# Mutating a minibinder against UPF0125 protein DTO96_101433

The target is UPF0125 protein DTO96_101433, from Burkholderiaceae.

Target sequence: MHADIRVSVVYMAENGTLFNINVVVSETATVRDAILASGFLNQHPDMPIETLHLGIYSLRATPDDRLHDKDRIEIYRPLLIDPMARRRKVVDEKRDPAKWRRER

Starting binder sequence: SPEDEEMREELTIMFSLALHDGDMERALKVIRENLQKLEDPKAVARELIEMVEEIDPPNTEEVLEYLRAVAAQQ

Folding the sequences together gives this model.
Amino acid sequence: MHADIRVSVVYMAENGTLFNINVVVSETATVRDAILASGFLNQHPDMPIETLHLGIYSLRATPDDRLHDKDRIEIYRPLLIDPMARRRKVVDEKRDPAKWRRER
Amino acid sequence: SPEDEEMREELTIMFSLALHDGDMERALKVIRENLQKLEDPKAVARELIEMVEEIDPPNTEEVLEYLRAVAAQQ
């Protein structure tokens, strides 16, 4: 049984600096686990996980969401978030923009 | 090439994050500085147009103008 997956955590600071870290986590890991493993909170101690605005390939995510191999966890800046720009997770009729994920 | 794939991925990530942040000045800077360096900037420009349409952020006029110009170039 394969027990590990590879995911990434990305965030762009106001000054344009890109945080982009790949981590290997358990296949049962959550978004929270990956963010912790990435070291994001060490570099941004003023951004506790419960305050983050999160997505996975542009779809809204929460810290408790499970992950799939090659997921990209996106951390958005809270002060620029337009509430209507955050789409809910795909339901029956919504398209998934996962097309922009990394090629394999 | 591996170098082109990495450049394209980083561009896509930065652009997507700028769009979700509502930071069109950053989005425009990202594509102006990086898009033409790719092996196939026209194809990537078309993909980025689709991303803009899906995310639907405000104030996209200059970003779309630039992307469409790249998509139409020879």

Every structure and binding effect described here is a computational prediction rather than a measurement.

## Trial 1

Following M to L at position 14, how does the binder compare with the running best, for now the starting design?

Result: It is predicted to bind far worse, and the mutation is dropped.

In the binder's first helix, leucine rests against the target's strand residues M12 and L18, just as methionine does. The differences lie nearby. Binder I13 gains contact with target L18 while binder E10 loses it, and binder R26 loses both its contact with target G16 and its hydrogen bond to the backbone of target N15. A shorter, branched side chain may fit here less easily than a long, flexible one, unsettling its neighbours.

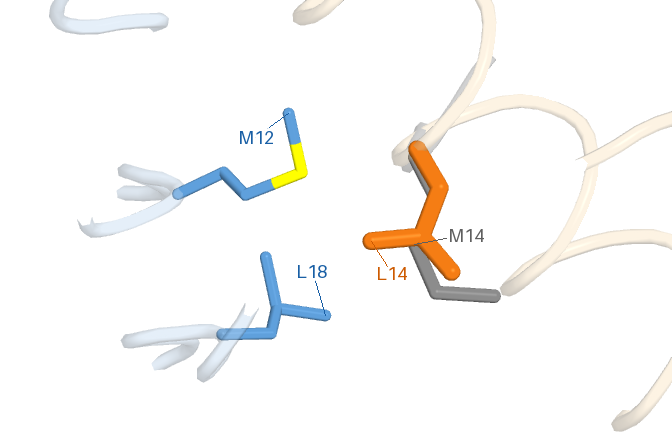
M to L at position 14 beside target M12 and L18, with the old side chain in gray, the new one in orange and the target's residues in blue. Throughout, dashed lines are the polar contacts of just the one model drawn; the text goes by what most predictions agree on, which may be fewer bonds.

## Trial 2

Suppose we swap in D to Q at position 23 and D to E at position 56. Would that be an upgrade for binding?

Result: No, a large predicted downgrade, and neither mutation is kept.

Binder D23, in the loop after the first helix, forms a salt bridge with target R77, whereas the longer, neutral glutamine only grazes that arginine. Position 56, in another loop, hardly reaches target R87 with either side chain. Target L18 also trades its contact with binder M14 for one with binder I13. Losing the aspartate at 23 is the likelier cause, though the pair cannot be separated here.

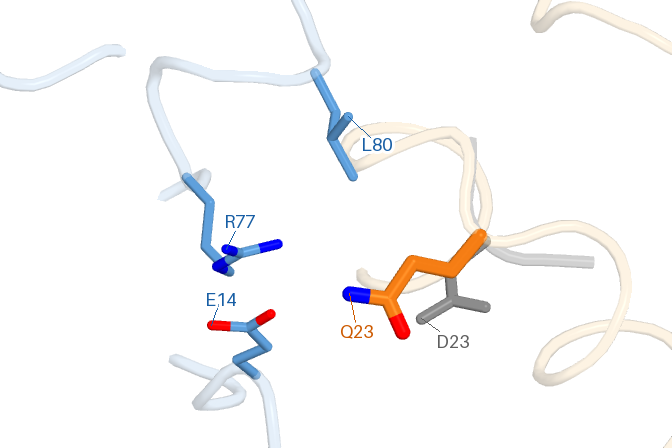
D to Q at position 23, with target E14, R77 and L80.

## Trial 3

What does S to R at position 16 do to binding?

Result: It enhances predicted binding, and this variant becomes the running best.

From the first helix, the small serine scarcely reaches target S58 and E74. Arginine spans the gap, making a hydrogen bond to S58 and a salt bridge with E74. It also brings its positive charge close to target R72, but the new polar contacts seem to outweigh any repulsion.

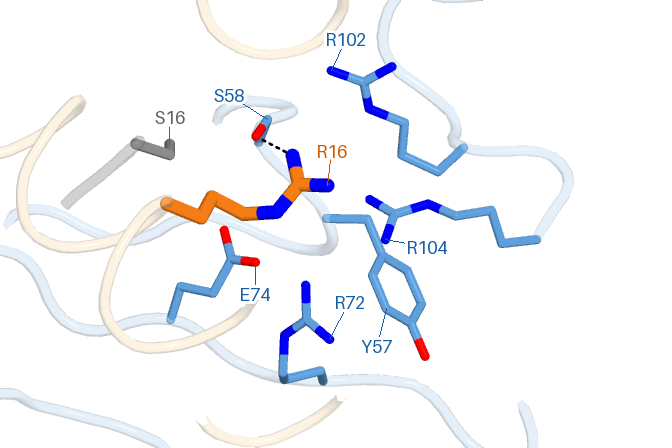
S to R at position 16, with target residues including S58, R72 and E74.

## Trial 4

After D to F at position 21, does the binder hold the target more or less avidly?

Result: Far less avidly, the prediction suggests, so the aspartate stays.

At the end of the first helix, binder D21 lies against target R77, forms a salt bridge with its side chain and hydrogen-bonds to its backbone. Phenylalanine can supply neither polar interaction and is much bulkier, which probably accounts for the loss. The variant cannot be placed reliably on the target, so its contacts are unknown.

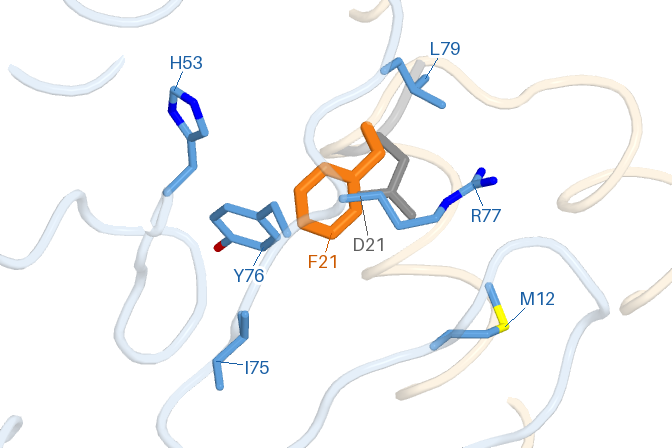
D to F at position 21, with the variant laid onto the earlier design's pose near target Y76, R77 and L79.

## Trial 5

Do E to K at position 54 and I to G at position 55 together disrupt association with the target?

Result: Yes, predicted association is severely disrupted, and both are discarded.

In the third helix, binder E54 leans on target W100, while binder I55 only brushes target S58 and K89. Neither replacement keeps a stable contact, and the binder shifts on the target. Lysine reverses a charge, and glycine removes a hydrophobic side chain and tends to weaken helices. Either could be responsible.

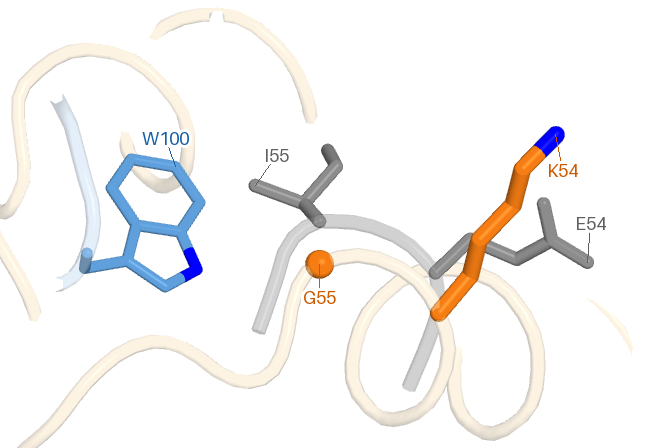
E to K at position 54 and I to G at position 55 near target W100, with the old binder laid onto the new pose.

## Trial 6

Following L to Y at position 17, how does the binder compare with the running best?

Result: It is expected to bind far worse, and leucine is retained.

Binder L17 projects from the first helix into a patch made of target V10, Y11, M12, E74 and Y76. With tyrosine, no trustworthy arrangement of the complex emerges. We can only infer that the site suits leucine's size and nonpolar shape better than a large ring tipped with a hydroxyl.

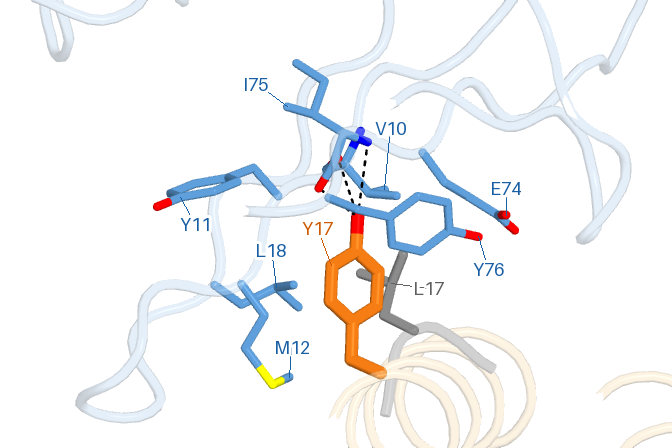
L to Y at position 17, among target residues including V10, Y11, M12, E74 and Y76.

## Trial 7

Suppose someone swaps in R to M at position 26. Would that be an upgrade?

Result: Yes, a predicted upgrade, and it joins R16 in the running best.

Binder R26, in the second helix, lies across target M12 and G16 and hydrogen-bonds to the backbone of the target's E14 and N15. Methionine gives up those bonds but still covers M12 and G16, and the pose shifts. Nonpolar coverage may be what matters here, and methionine offers it without the cost of drawing a charged group out of water.

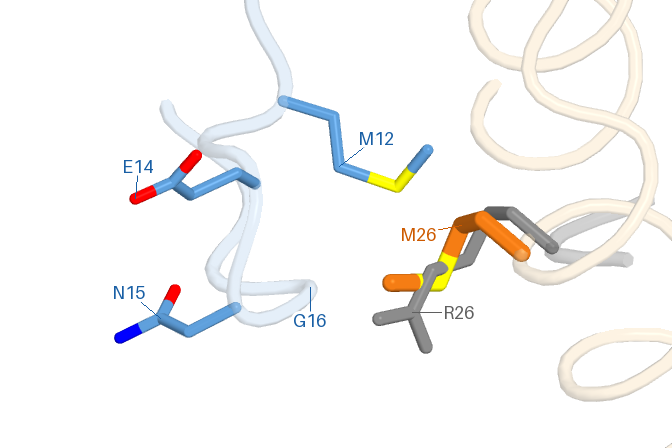
R to M at position 26, with target M12, E14, N15 and G16.

## Trial 8

What does D to I at both positions 21 and 23 do to binding?

Result: It greatly impairs predicted binding, and both aspartates stay.

In the running best, binder D21 and D23 each touch target R77 and form a salt bridge with it, and D21 also bonds to its backbone. The variant has no dependable pose. Two isoleucines would leave the arginine without either acidic partner, a plausible explanation, although we cannot divide the loss between them.

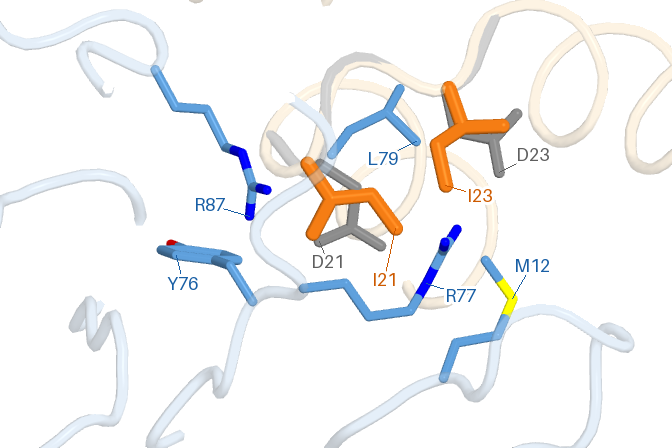
D to I at positions 21 and 23, with the variant laid onto the earlier design's pose near target Y76, R77 and L79.

## Trial 9

After M to K at position 14, does the binder hold the target more or less avidly?

Result: Apparently neither; predicted binding is about the same, and the running best stands.

Lysine keeps methionine's contacts with target M12 and L18 and adds a hydrogen bond to the backbone of target G16, with no evident net gain. Recall how leucine fared here. Lysine's long, unbranched stem resembles methionine, which suggests that reach and flexibility count for more than being wholly nonpolar.

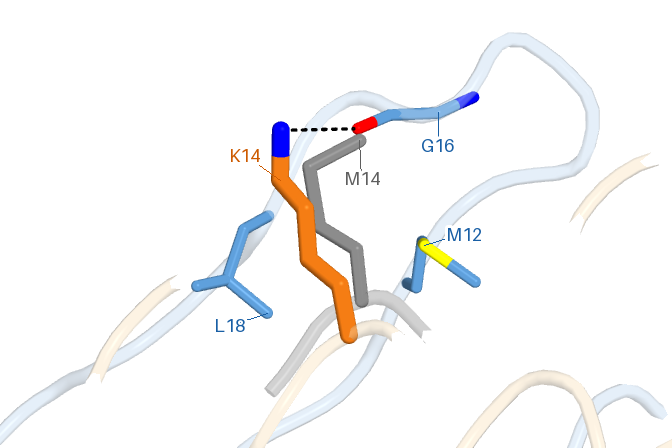
M to K at position 14, with target M12, G16 and L18.

## Trial 10

Does D to E at position 23 disrupt the binder's association with the target?

Result: Yes, it is severely disrupted in the prediction, and the mutation is set aside.

Glutamate preserves the salt bridge with target R77 but no longer nestles against that residue as aspartate does. Charge alone therefore seems insufficient. The extra methylene may spoil the close fit or the shape of the binder's loop, a reading that also suits the similarly long glutamine of trial 2.

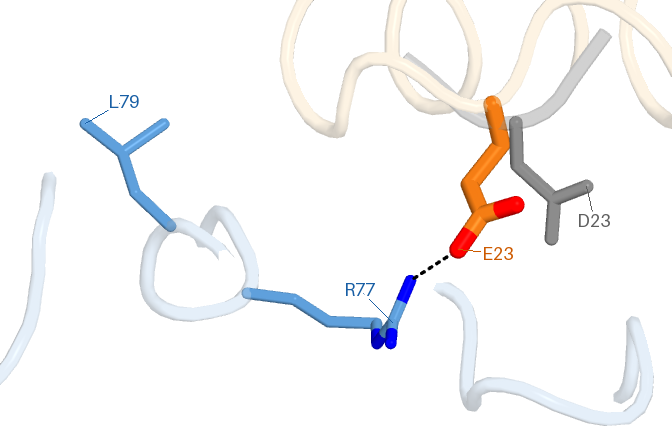
D to E at position 23, with target R77 and L79.

## Trial 11

Following L to Y at position 17, now with M26 in the binder, how does binding compare with the running best?

Result: The variant is again predicted to bind far worse, and it is not kept.

Leucine still contacts target V10, Y11, M12, E74 and Y76, and the tyrosine variant still cannot be positioned with confidence. The change at binder position 26 does not rescue it, which points to a local problem of fit.

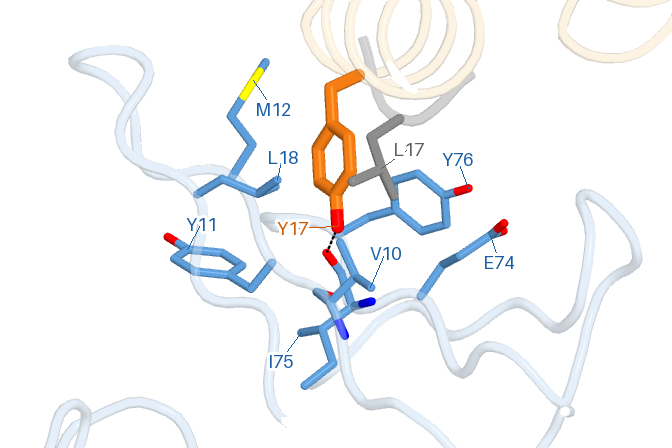
L to Y at position 17 in the binder carrying M26, with target residues including V10, M12, E74 and Y76.

## Trial 12

Suppose we swap in T to E at position 12 together with M to K at position 14. Is that an upgrade?

Result: Yes, a predicted upgrade, and both mutations enter the running best.

Binder position 12, in the first helix, has no lasting target contact before or after. Binder K14 rests on target M12 and L18, as methionine does. The pose shifts, with binder I13 gaining contact with target L18 and binder R16 no longer lying against target E74.

Lysine alone made little difference in trial 9, so the glutamate seems to contribute, by itself or in combination. The contacts do not reveal how.

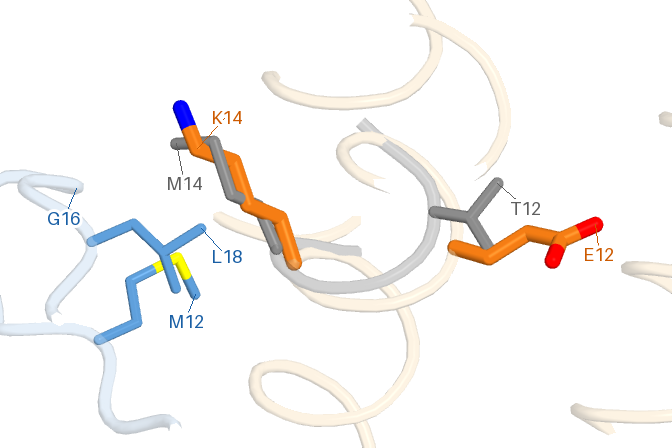
T to E at position 12 and M to K at position 14, with target M12, G16 and L18.

## Trial 13

What does M to D at position 26 do to binding?

Result: It impairs predicted binding, so methionine remains.

Binder M26 covers target M12 and G16, while aspartate only skims M12. Arginine and methionine both have a long stretch of nonpolar atoms to lay on this surface. Aspartate is short and charged, and probably leaves it poorly covered.

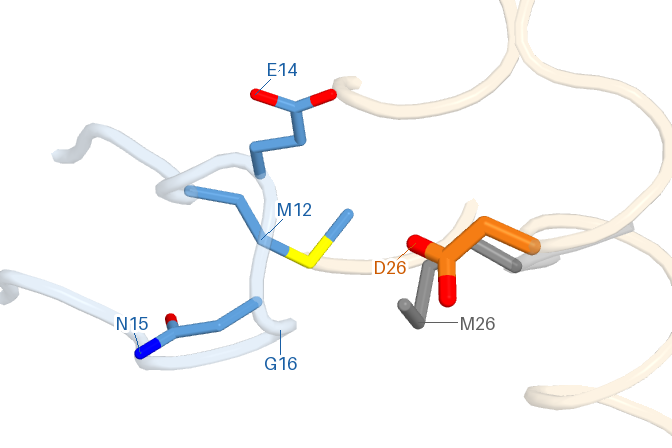
M to D at position 26, with target M12, E14, N15 and G16.

## Trial 14

After L to I at position 19, does the binder hold the target more or less avidly?

Result: Neither, it seems; computed binding is roughly level, and the running best keeps its leucine.

This position in the first helix makes no consistent target contact with either side chain. The pose shifts and binder I55 comes to rest on target S58, without apparent benefit. Exchanging similar hydrophobic residues away from the contact surface seems to matter little.

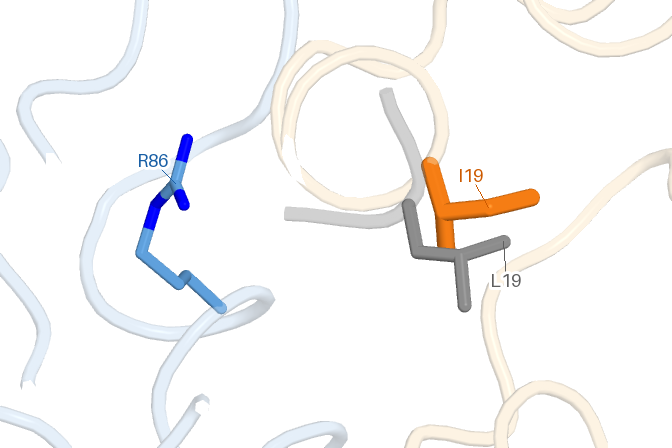
L to I at position 19, with target R86.

## Trial 15

Do I to F at position 13 and L to V at position 17 together disrupt association?

Result: Yes, modelled association suffers greatly, and neither is carried forward.

Binder I13, in the first helix, touches target V10, L18 and R72. Phenylalanine keeps V10 and L18, leaves R72, and spreads onto target Y11, E74 and Y76, which binder L17 normally covers. The smaller valine at 17 holds only target M12 and Y76.

The pose shifts, and binder R16 and H20 both lose their hydrogen bonds to target S58. R16 now rests against that serine, while H20 moves off it. Redistributing bulk seems to pull the helix out of alignment, though neither mutation can be singled out.

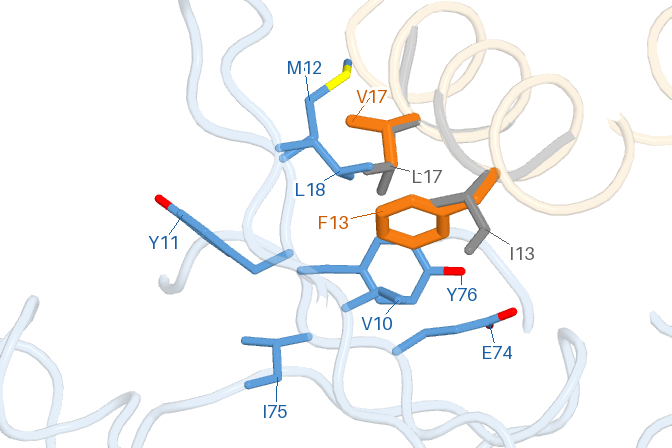
I to F at position 13 and L to V at position 17 near target V10, M12, L18 and Y76, with the old binder laid onto the new pose.

## Trial 16

Following L to H at position 17, how does the binder compare with the running best?

Result: It is predicted to bind far worse, and leucine stays.

Histidine touches the same target residues as leucine and adds a hydrogen bond to the backbone of target I75. However, the pose shifts, and binder I13 loses target V10 while binder R16 settles against target E74. As with tyrosine, a flat ring bearing polar atoms appears ill suited to this largely nonpolar site, and the added bond does not compensate.

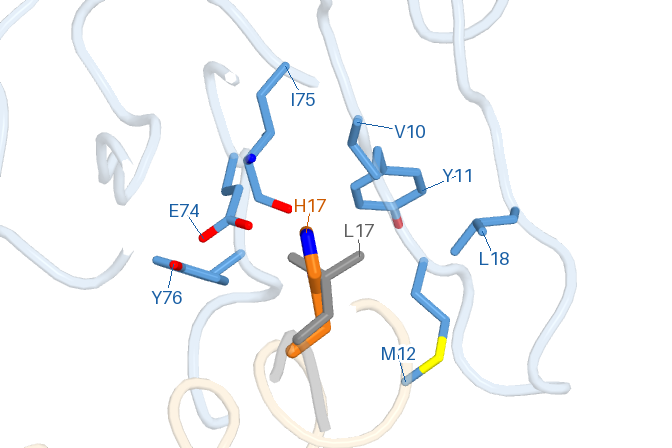
L to H at position 17, with target residues including V10, M12, E74, I75 and Y76.

## Trial 17

Suppose someone swaps in A to N at position 18 and M to E at position 26. Would that be an upgrade?

Result: No, a predicted downgrade, and both are left out.

Binder position 18, in the first helix, only grazes target M12 with either residue. Glutamate at 26 gives up methionine's coverage of target M12 and G16, keeping just a faint touch on M12. Binder E12 also ends up near the like-charged target E74. The resemblance to trial 13 implicates the acid at 26, but the asparagine may contribute.

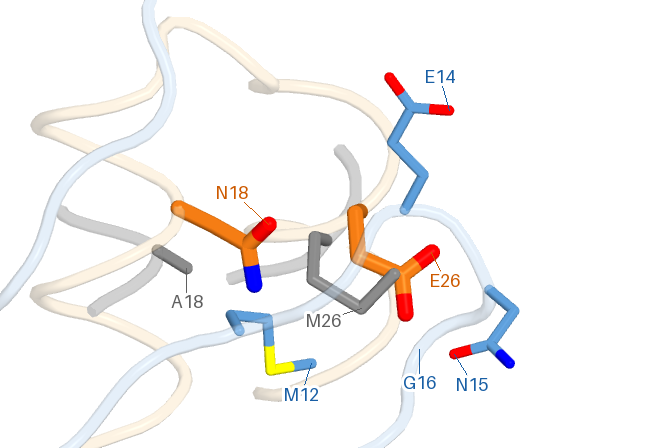
A to N at position 18 and M to E at position 26, with target M12, E14, N15 and G16.

## The overall best design

The best design comes from trial 12. It carries T to E at position 12, M to K at position 14, S to R at position 16 and R to M at position 26. It is predicted to bind far better than the starting design, and its interface is modelled with confidence.

Final binder sequence: SPEDEEMREELEIKFRLALHDGDMEMALKVIRENLQKLEDPKAVARELIEMVEEIDPPNTEEVLEYLRAVAAQQ

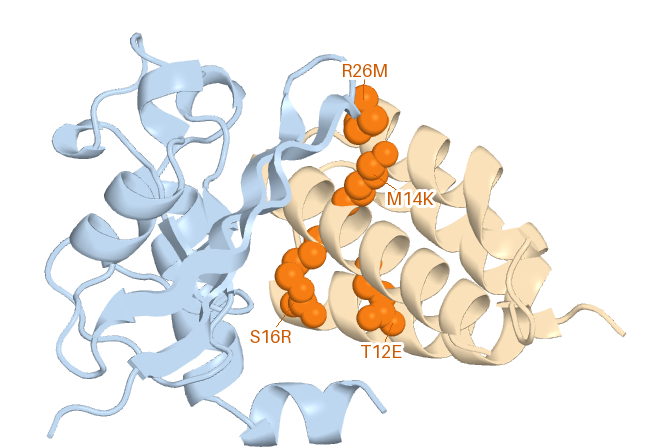
The whole final complex, with the target in pale blue, the binder in pale orange and the side chains that differ from the start as orange spheres.

## What does this target want from a binder?

The predictions favor a helix laid across the target's strands, with binder L17 on target V10, Y11, M12, E74 and Y76, and binder I13 beside it on target V10, L18 and R72. They disfavor tyrosine or histidine at 17, as well as phenylalanine at 13 paired with valine at 17.

Around target M12, they favor long, flexible side chains. Binder position 14 accepts methionine or lysine but not leucine. At binder position 26, methionine does better than arginine, and acids are best avoided.

On the polar side, they favor binder R16 and H20 hydrogen-bonding to target S58; the salt bridge that R16 first makes with target E74 is absent from the final model. Target R77 is best met by aspartates at binder positions 21 and 23, where hydrophobic replacements fare badly and even glutamate at 23 is costly.

Away from these contacts, the predictions favor binder E12 alongside K14 and disfavor lysine with glycine at binder positions 54 and 55. Throughout, side-chain length and shape appear to be a better guide than the mere presence of another hydrogen bond.